Engineer: The target is a C2 domain-containing protein from Entamoeba, possibly just one domain of it: MKISVRLGEAQFEKSTKLTLNLSEVQICQGRFIIVQCGDQKFQSSTEKTSTPQFSDCFSINIVPSQRPMILFEYYETFIVKSSVYKAFVIIETNHLSYNKDVSQWIEFSNGGRLFVTLRLCN

The starting nanobody, numbered sequentially along its chain, is: EVQLVESGGGLVQTGGSLRLSCTASGSNFRIVRRGWYRQVPGTQYELVAGINIFGDKYYEDSVKGRFTISRDNAKNTLYLQMNSLKPEDTGMYYCAGYVLRTRKHSWGQGTQVTVSS

In silico complex, binder last:
Amino acid sequence: MKISVRLGEAQFEKSTKLTLNLSEVQICQGRFIIVQCGDQKFQSSTEKTSTPQFSDCFSINIVPSQRPMILFEYYETFIVKSSVYKAFVIIETNHLSYNKDVSQWIEFSNGGRLFVTLRLCN
Amino acid sequence: EVQLVESGGGLVQTGGSLRLSCTASGSNFRIVRRGWYRQVPGTQYELVAGINIFGDKYYEDSVKGRFTISRDNAKNTLYLQMNSLKPEDTGMYYCAGYVLRTRKHSWGQGTQVTVSS
């Protein structure tokens, strides 16, 4: 049994500070989402704008009796640094009906929003 | 209401070590996404190290290999072991956690870490 997770439109705050401490400059180069359920992790495409259109679709394997929580983490990328964690949101899946799409805007801990579509299926 | 109290800050020489502790107290709330944040003067807070709801750890690039986050669920305590400290690690360190039921972050008052040359 699976939960299909489709990512759609997102709205994030425009970045973030230009810092000139000893000539360091930090400009956000991209944004991506990590979708996680237990040990299962999926990474979205990296999008350049603060209002990206994701088209990723992930399949989460579940035990048939299980309705887990799904974690979404928001990351920003930079030229010199590894990806930087910025925000998260957790959603429950106990409201899903078999073979029915459930679409909603989810709100990250920093106020950003992501449109997601979930489907409980085989 | 959840209260977070940090301890373990102080003055240390370059190359030294400190261990920060953050004890949670209050009502029986589940706290998720626990982490340590620091404020560099004139900047916003940055997540230094964190643990997500599935137990996966995050470290900011500048502390990887030097800092270790851990937790003791029996004591409701989050730890940050800080090794090989550098002057640029100087700052106010805050413990934070997201309370799942209220959907709000809870913050400690902070503990000062000062690293001398």

Analyst: Every structure and every effect on binding here is a computed prediction, not a measurement.

Engineer: The first candidate changes the binder's Arg30 to Phe and Val32 to Ile in CDR1, and Asn52 to Ser in CDR2. On the target, Arg30 grazes Met69, Val32 rests against Phe88 and Ile90, and Asn52 hydrogen-bonds to Gln36 and lies against Leu71. Tell me whether this affects binding.

Analyst: It seems to: predicted binding weakens sharply, and no reliable pose emerges. Serine may be too short to reach the target's Gln36, but any of the three mutations could be responsible.

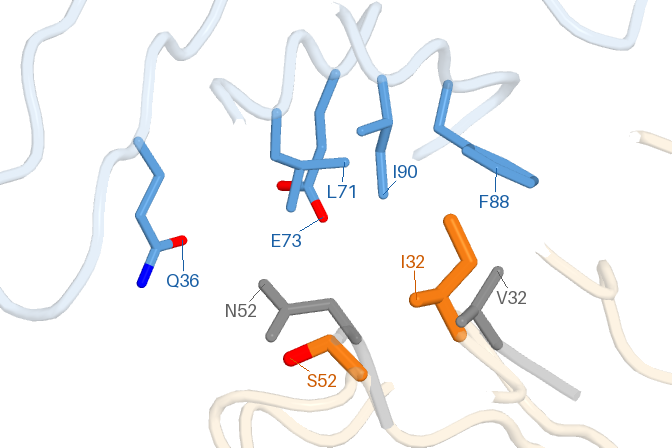
Val32 to Ile and Asn52 to Ser near target Gln36, Leu71, Phe88 and Ile90, with old side chains gray, new ones orange and target residues blue. Throughout, dashed lines are the polar contacts of just the one model drawn; the text goes by what most predictions agree on, which may be fewer bonds.

Engineer: Phe54, in the binder's CDR2, covers target Gln36, Cys37, Gly38 and Leu71. Does the nanobody bind better with Phe54 to Trp?

Analyst: No, it is predicted to bind far worse. Tryptophan meets the same four residues, but the binder's Val32 leaves target Phe88 and its Ile53 leaves Ile90, while its His105 picks up Phe88. The larger ring may be disturbing the neighboring fit.

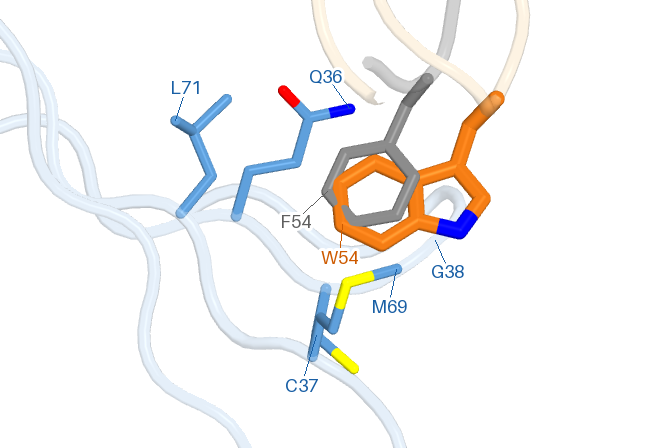
Phe54 to Trp beside target Gln36, Cys37, Gly38 and Leu71.

Engineer: Also in CDR2, Asp56 hydrogen-bonds to target Gln36 and forms a salt bridge with Lys41. Binder Tyr58 lies against target Tyr75 and Tyr85, bonding to the latter's backbone. Compared with the parent sequence, do Asp56 to Trp and Tyr58 to Val improve binding?

Analyst: No, predicted binding declines. Trp56 contacts the target's Gln36, Asp39 and Lys41 and bonds to the Gly38 backbone, but the salt bridge is gone. Val58 only brushes target Tyr75. The new contacts probably fail to repay the lost charge pair and aromatic packing.

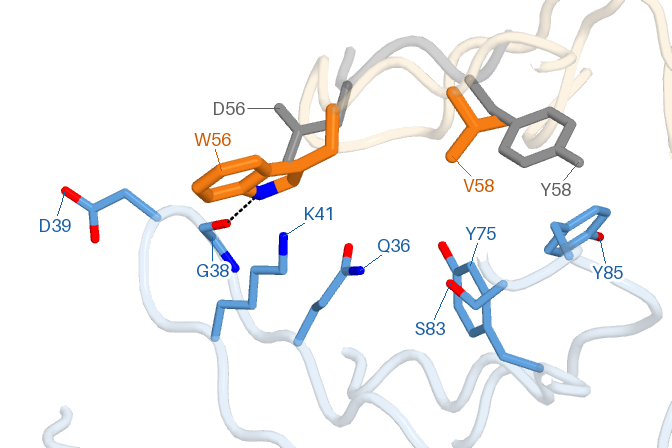
Asp56 to Trp and Tyr58 to Val near target Gln36, Lys41, Tyr75 and Tyr85.

Engineer: Are Tyr58 to Trp and Leu100 to Lys likely to hurt? Tyr58 sits against the target's Tyr75 and Tyr85, and Leu100, in CDR3, skims its Met69 and Ile90.

Analyst: Yes, they likely hurt a great deal, and the binder has no convincing placement. A bulkier ring or a charge beside hydrophobic residues could each be the cause.

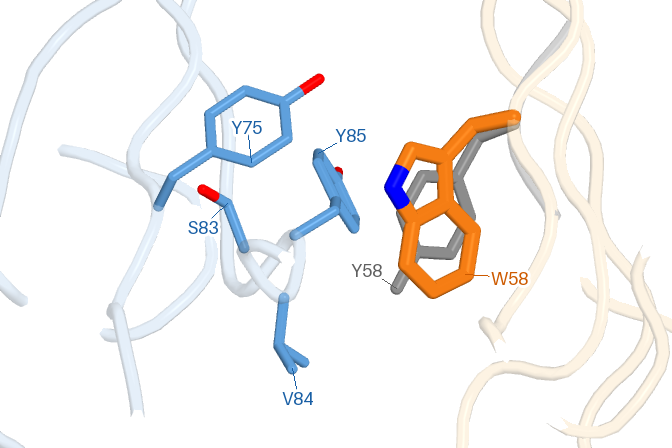
Tyr58 to Trp, overlaid on the parent pose near target Tyr75 and Tyr85.

Engineer: Tell me whether Asn52 to Gln with Phe54 to Leu affects binding. Both original residues touch the target's Gln36 and Leu71.

Analyst: It seems to: modelled binding is much weaker, with no dependable pose. Though conservative, these mutations lengthen a hydrogen-bonding side chain and remove a flat ring, which suggests that this patch is particular about shape.

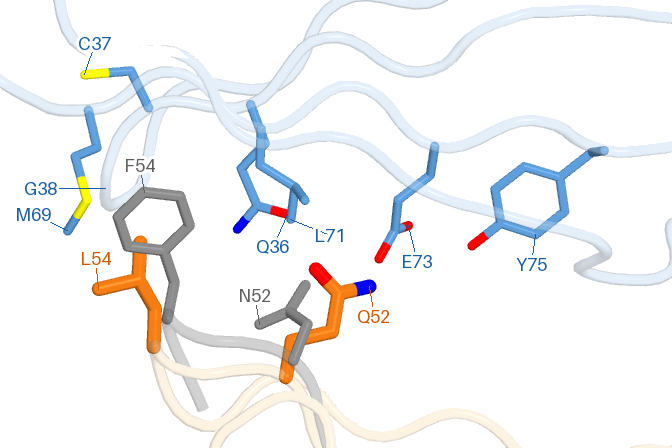
Asn52 to Gln and Phe54 to Leu, overlaid on the parent pose near target Gln36 and Leu71.

Engineer: Binder Val32 and CDR3's Tyr98 both rest on target Phe88, and Val32 also meets Ile90. Is binding better with Val32 to Thr and Tyr98 to Arg?

Analyst: No, the prediction is far worse, and the docking is uncertain. Both mutations add polarity opposite a hydrophobic patch, which plausibly suits it poorly.

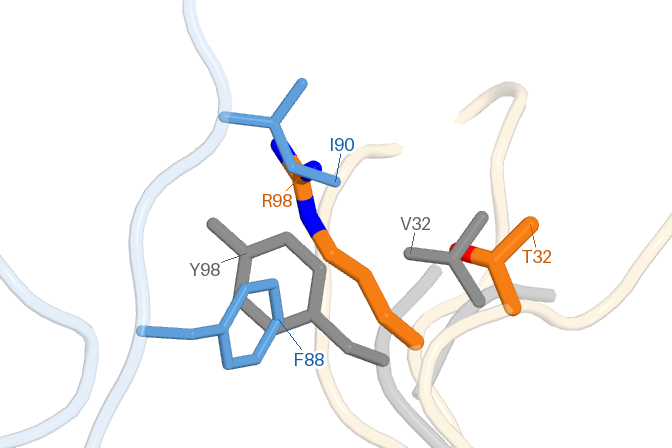
Val32 to Thr and Tyr98 to Arg, overlaid on the parent pose near target Phe88 and Ile90.

Engineer: Next come Arg33 to Asn in CDR1, Ile53 to Thr in CDR2 and Tyr98 to Trp. On the target, Arg33 pairs with Glu73, hydrogen-bonds to Tyr85 and lies against Tyr85 and Phe88; Ile53 touches Ile90, and Tyr98 touches Phe88. Does this improve on the parent sequence?

Analyst: No, computed binding falls steeply, leaving no trustworthy pose. A salt bridge and a hydrophobic contact are both at stake, so no single mutation can be blamed.

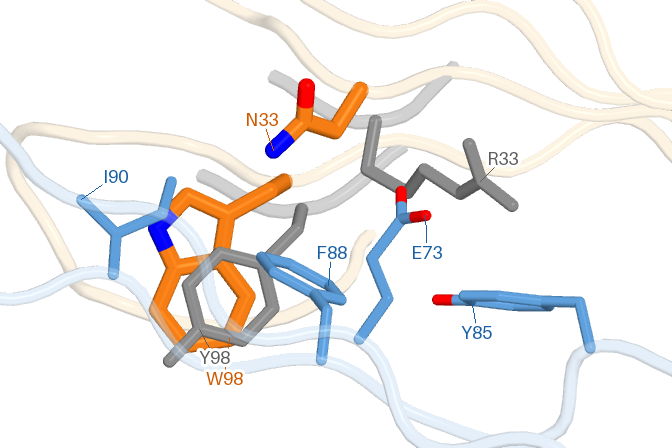
Arg33 to Asn and Tyr98 to Trp, overlaid on the parent pose near target Glu73, Tyr85 and Phe88.

Engineer: Is Tyr98 to Trp with Leu100 to Tyr likely to hurt? Tyr98 leans on target Phe88, while Leu100 hardly reaches Met69 and Ile90.

Analyst: No, it should actually help, according to the prediction. Trp98 keeps the contact with target Phe88, and Tyr100 adds a hydrogen bond to Glu92. The broader ring and the new bond may both contribute. This candidate becomes the parent sequence.

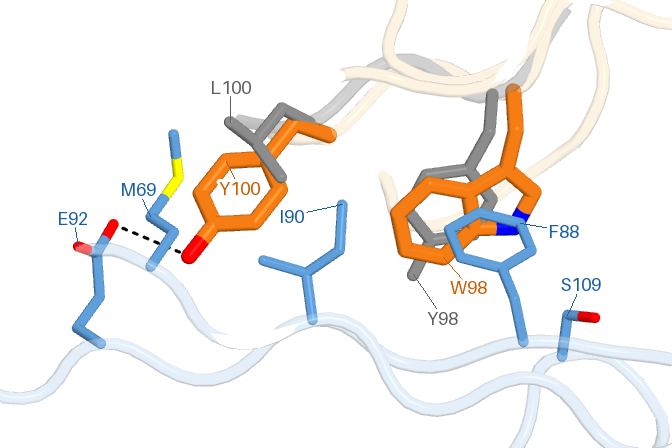
Tyr98 to Trp and Leu100 to Tyr near target Met69, Phe88, Ile90 and Glu92.

Engineer: His105, in CDR3, has no stable contact with the target. Tell me whether His105 to Gln affects binding.

Analyst: It seems to: predicted binding improves, and the mutation carries forward. Gln105 makes no lasting contact either, so the effect is probably indirect. Binder Asn52 gains a hydrogen bond to target Glu73, binder Trp98 reaches Ser109, and binder Arg103 bonds to the Glu107 backbone.

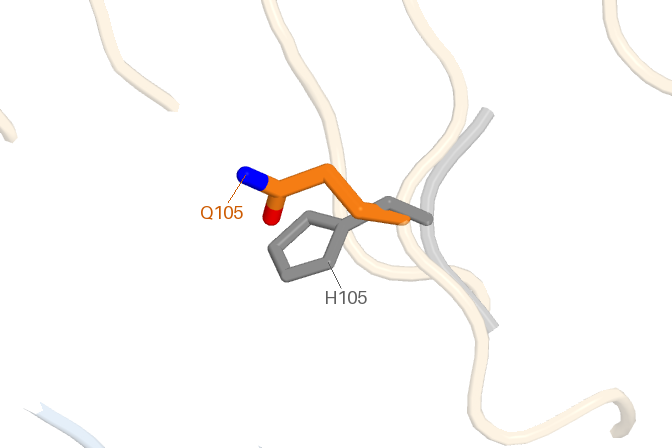
His105 to Gln, with no target residue near enough to draw.

Engineer: Is binding better with Val32 to Phe, Arg33 to Asn and Tyr58 to His? On the target, Val32 meets Phe88 and Ile90, Arg33 engages Glu73, Tyr85 and Phe88, and Tyr58 meets Tyr75 and Tyr85.

Analyst: Yes, it is predicted to be better, and all three enter the parent sequence. Phe32 only grazes target Met69 and Ile90, Asn33 settles against Phe88 and Ile90, and His58 hydrogen-bonds to Glu73 while staying against Tyr85. Binder Ile53 gains target Met69 and Leu71, and Trp98 gains Ile90 but loses Ser109. The binder's Glu60 also loses a salt bridge to target Lys81, and its Asp61 a bond to the Ser82 backbone. Perhaps histidine takes over arginine's role at Glu73 while the hydrophobic surfaces close together, though the credit cannot be divided.

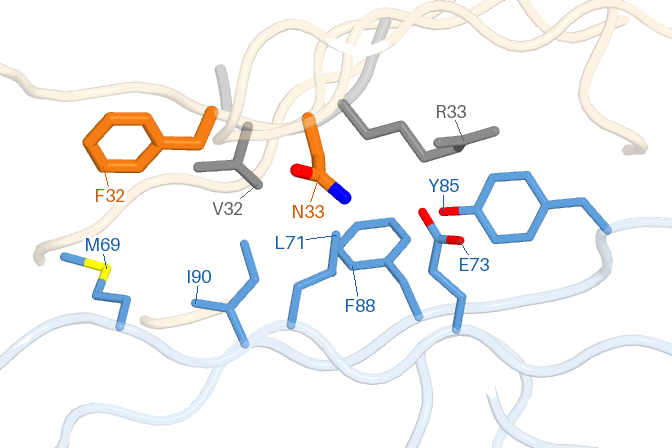
Val32 to Phe and Arg33 to Asn near target Met69, Glu73, Phe88 and Ile90.

Engineer: Binder Tyr100 now lies against target Met69 and Glu92, hydrogen-bonding to the latter. Compared with the parent sequence, does Tyr100 to Glu improve binding?

Analyst: No, predicted binding declines sharply. Glu100 keeps only target Met69, the pose shifts, and binder His58 loses its bond to Glu73. Repulsion between the new carboxylate and target Glu92 is a likely reason.

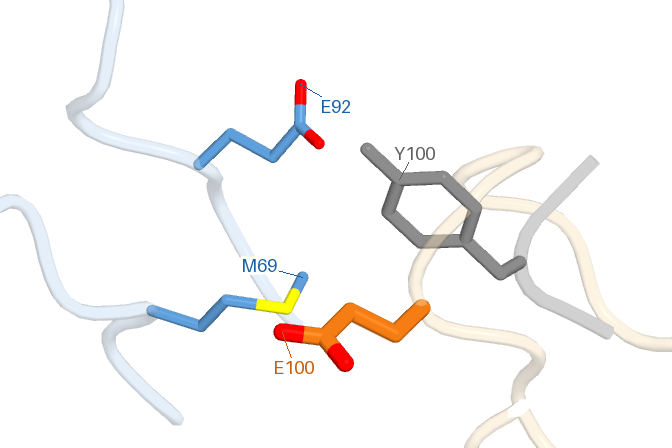
Tyr100 to Glu beside target Met69 and Glu92.

Engineer: Are Arg30 to Trp, His58 to Trp and Gln105 to Val likely to hurt? On the target, Arg30 brushes Met69, His58 engages Glu73 and Tyr85, and Gln105 now touches Phe88.

Analyst: Yes, they are expected to hurt badly. Trp30 and Val105 find no stable partner. Trp58 lies against target Val84 and Tyr85 without bonding to Glu73, and binder Ile53 loses Leu71. The missing bond may matter, as may the lost packing.

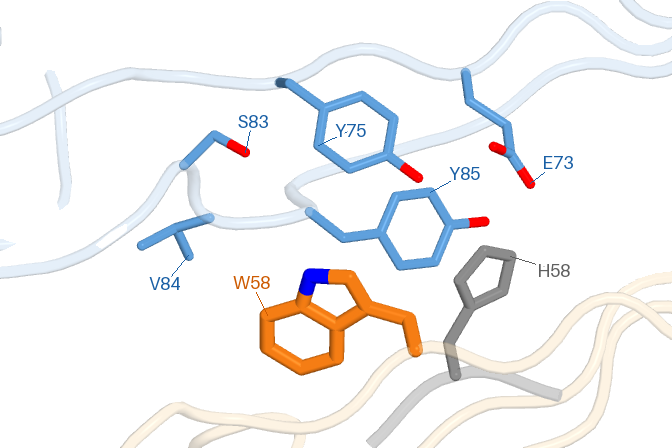
His58 to Trp near target Glu73, Val84 and Tyr85.

Engineer: Tell me whether Phe32 to Leu, Asp56 to Met and Tyr100 to Asn affect binding. On the target, Phe32 skims Met69 and Ile90, Asp56 holds Gln36 and Lys41, and Tyr100 meets Met69 and Glu92.

Analyst: They seem to: modelled binding weakens greatly, without a credible pose. Methionine cannot form the salt bridge and asparagine has much less reach than tyrosine, so both ends of the interface may suffer.

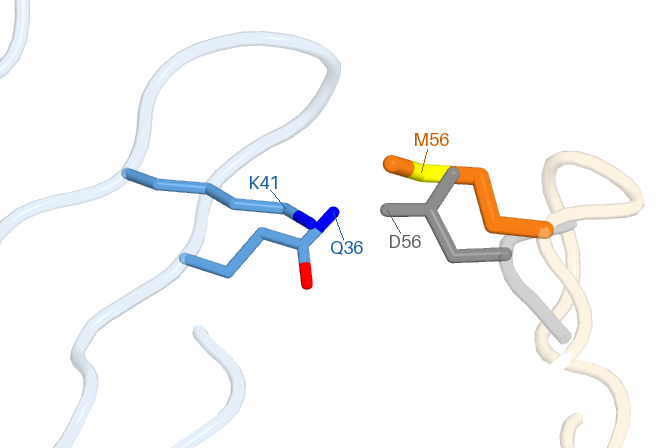
Asp56 to Met, overlaid on the parent pose near target Gln36 and Lys41.

Engineer: Is binding better with Arg30 to Gln, Phe32 to Leu and Ile53 to Gly? The first two touch the target lightly around Met69, while Ile53 nestles against its Met69, Leu71 and Ile90.

Analyst: No, it is predicted to be far worse, with no settled placement. Glycine would leave a gap over that hydrophobic cluster and loosen the loop, making it a plausible but unproven cause.

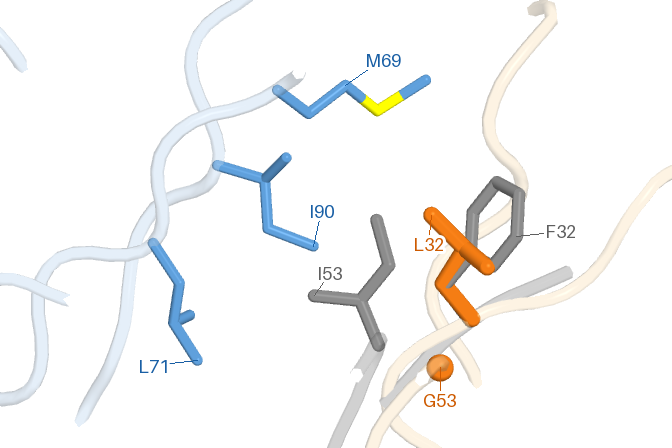
Ile53 to Gly and Phe32 to Leu, overlaid on the parent pose near target Met69, Leu71 and Ile90.

Engineer: Do Phe32 to Leu, Phe54 to His and Tyr100 to Phe improve on the parent sequence? On the target, Phe32 grazes Met69 and Ile90, Phe54 covers Gln36 through Gly38 and Leu71, and Tyr100 meets Met69 and bonds to Glu92.

Analyst: No, computed binding drops heavily and the pose is unresolved. Position 54 becomes more polar and position 100 loses its hydroxyl, either of which could matter. Leu32 appears in three much weaker candidates, but never alone.

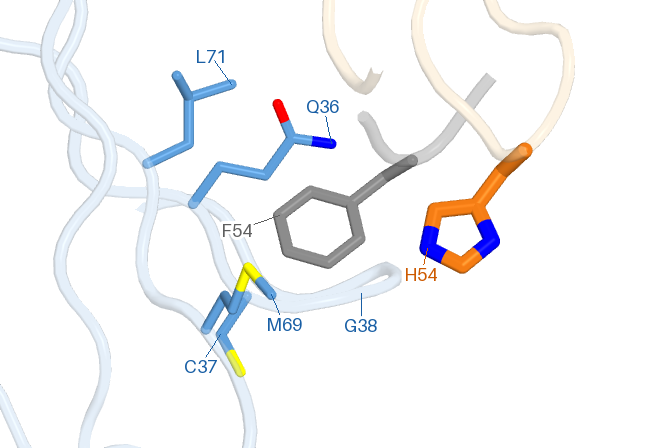
Phe54 to His, overlaid on the parent pose near target Gln36, Gly38 and Leu71.

Engineer: Are Phe54 to Gln, Asp56 to Glu and Arg103 to Tyr likely to hurt? Phe54 and Asp56 flank target Gln36, Asp56 pairs with Lys41, and CDR3's Arg103 forms a salt bridge with Glu92.

Analyst: Yes, the predicted harm is large, and no clear pose remains. Glu56 preserves the charge, but that apparently cannot rescue a candidate missing both the ring at 54 and the positive charge at 103.

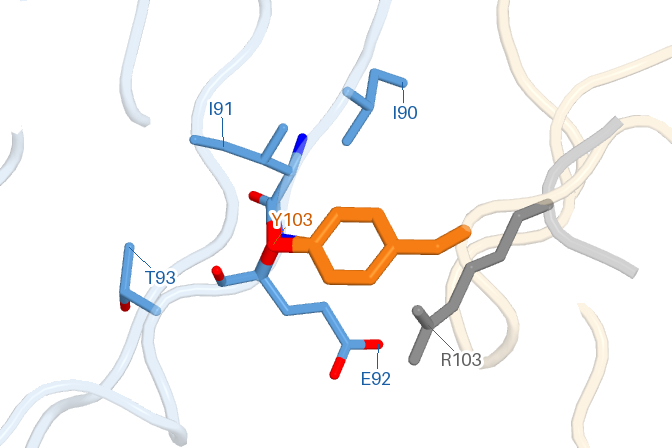
Arg103 to Tyr near target Ile90 and Glu92.

Engineer: Tell me whether Arg30 to Lys, Phe54 to Ile and Tyr100 to Ile affect binding. On the target, Arg30 brushes Met69, Phe54 spans Gln36 through Gly38 and Leu71, and Tyr100 meets Met69 and bonds to Glu92.

Analyst: They seem to: predicted binding is far weaker. Lys30 has no lasting contact, Ile54 keeps only target Gln36 and Gly38, and Ile100 retains its neighbors without the hydrogen bond. Binder Trp98 gains target Val89, but the salt bridges from binder Asp56 and Arg103 both vanish. The rings may help position those charged neighbors.

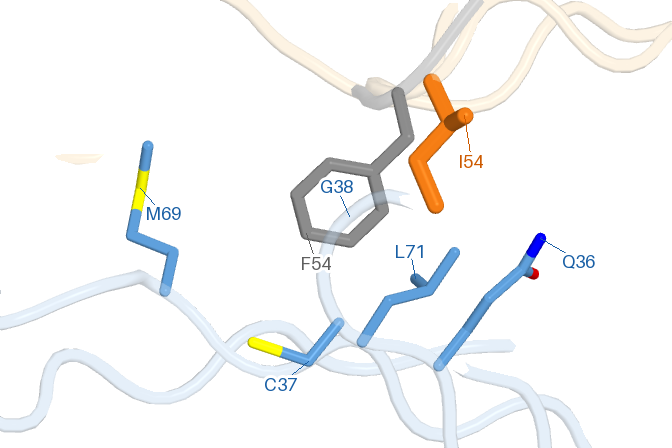
Phe54 to Ile beside target Gln36, Cys37, Gly38 and Leu71.

Engineer: Is binding better with Phe54 to Tyr and Asp56 to Val? Both original residues contact target Gln36, with Phe54 also on Leu71 and Asp56 paired with Lys41.

Analyst: No, it is modelled as far worse, with no reliable docking. Valine can make neither of aspartate's polar bonds, and the added hydroxyl may fit poorly.

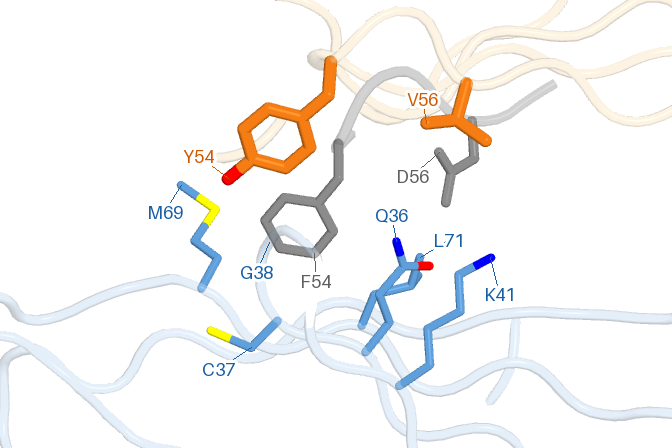
Phe54 to Tyr and Asp56 to Val, overlaid on the parent pose near target Gln36, Lys41 and Leu71.

Engineer: Against the parent sequence, does Phe54 to Tyr with Asp56 to Gln improve binding at that same target patch around Gln36, Lys41 and Leu71?

Analyst: No, predicted binding declines greatly, and the binder adopts a different pose. Tyr54 has no stable contact, and Gln56 lands on target Ile90. A neutral amide apparently cannot hold the original arrangement, at least alongside tyrosine.

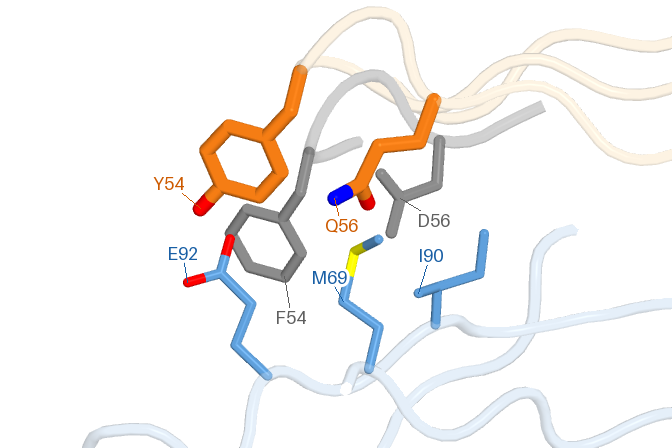
Phe54 to Tyr and Asp56 to Gln near target Met69, Ile90 and Glu92, with the old binder overlaid on the new pose.

Engineer: Which design is best overall?

Analyst: The one carrying Val32 to Phe, Arg33 to Asn, Tyr58 to His, Tyr98 to Trp, Leu100 to Tyr and His105 to Gln. It is predicted to bind far better than the start, with a confidently modelled interface.

Its sequence is: EVQLVESGGGLVQTGGSLRLSCTASGSNFRIFNRGWYRQVPGTQYELVAGINIFGDKHYEDSVKGRFTISRDNAKNTLYLQMNSLKPEDTGMYYCAGWVYRTRKQSWGQGTQVTVSS

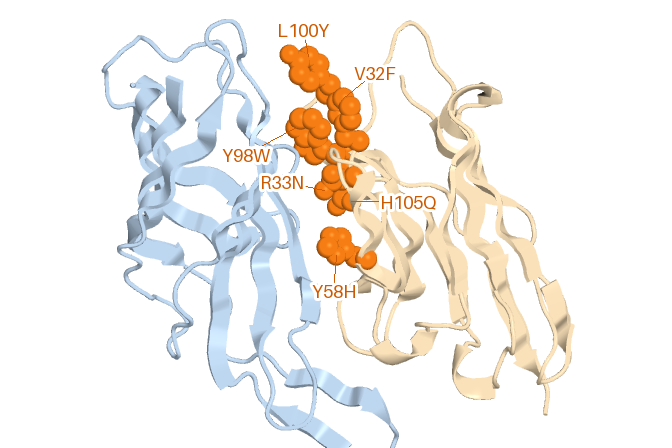
The whole final complex, with the target pale blue, the binder pale orange and side chains that differ from the start as orange spheres.

Engineer: What does this target want from a binder?

Analyst: The predictions favor close cover of its hydrophobic Met69, Leu71, Phe88 and Ile90, supplied by binder Ile53 and Trp98 with help from Asn33 and Gln105. They also favor Phe54 over the target's Gln36 to Gly38 stretch, where even tryptophan alone fares much worse.

Around that core, they favor matched polar partners: binder Asn52 and Asp56 for target Gln36, Asp56 for Lys41, Asn52 and His58 for Glu73, and Tyr100 and Arg103 for Glu92. The binder's framework contributes too, with Glu46 pairing with target Lys86, Leu47 against Tyr85, and Asp61 at Lys81 and Ser82.

The clearest things to avoid are extra bulk at binder position 54 and a negative charge at 100. Other replacements at 52, 53, 54 and 56, and tryptophan at 58, also appear only in candidates predicted to be weaker, though always with other mutations, so those warnings are less certain.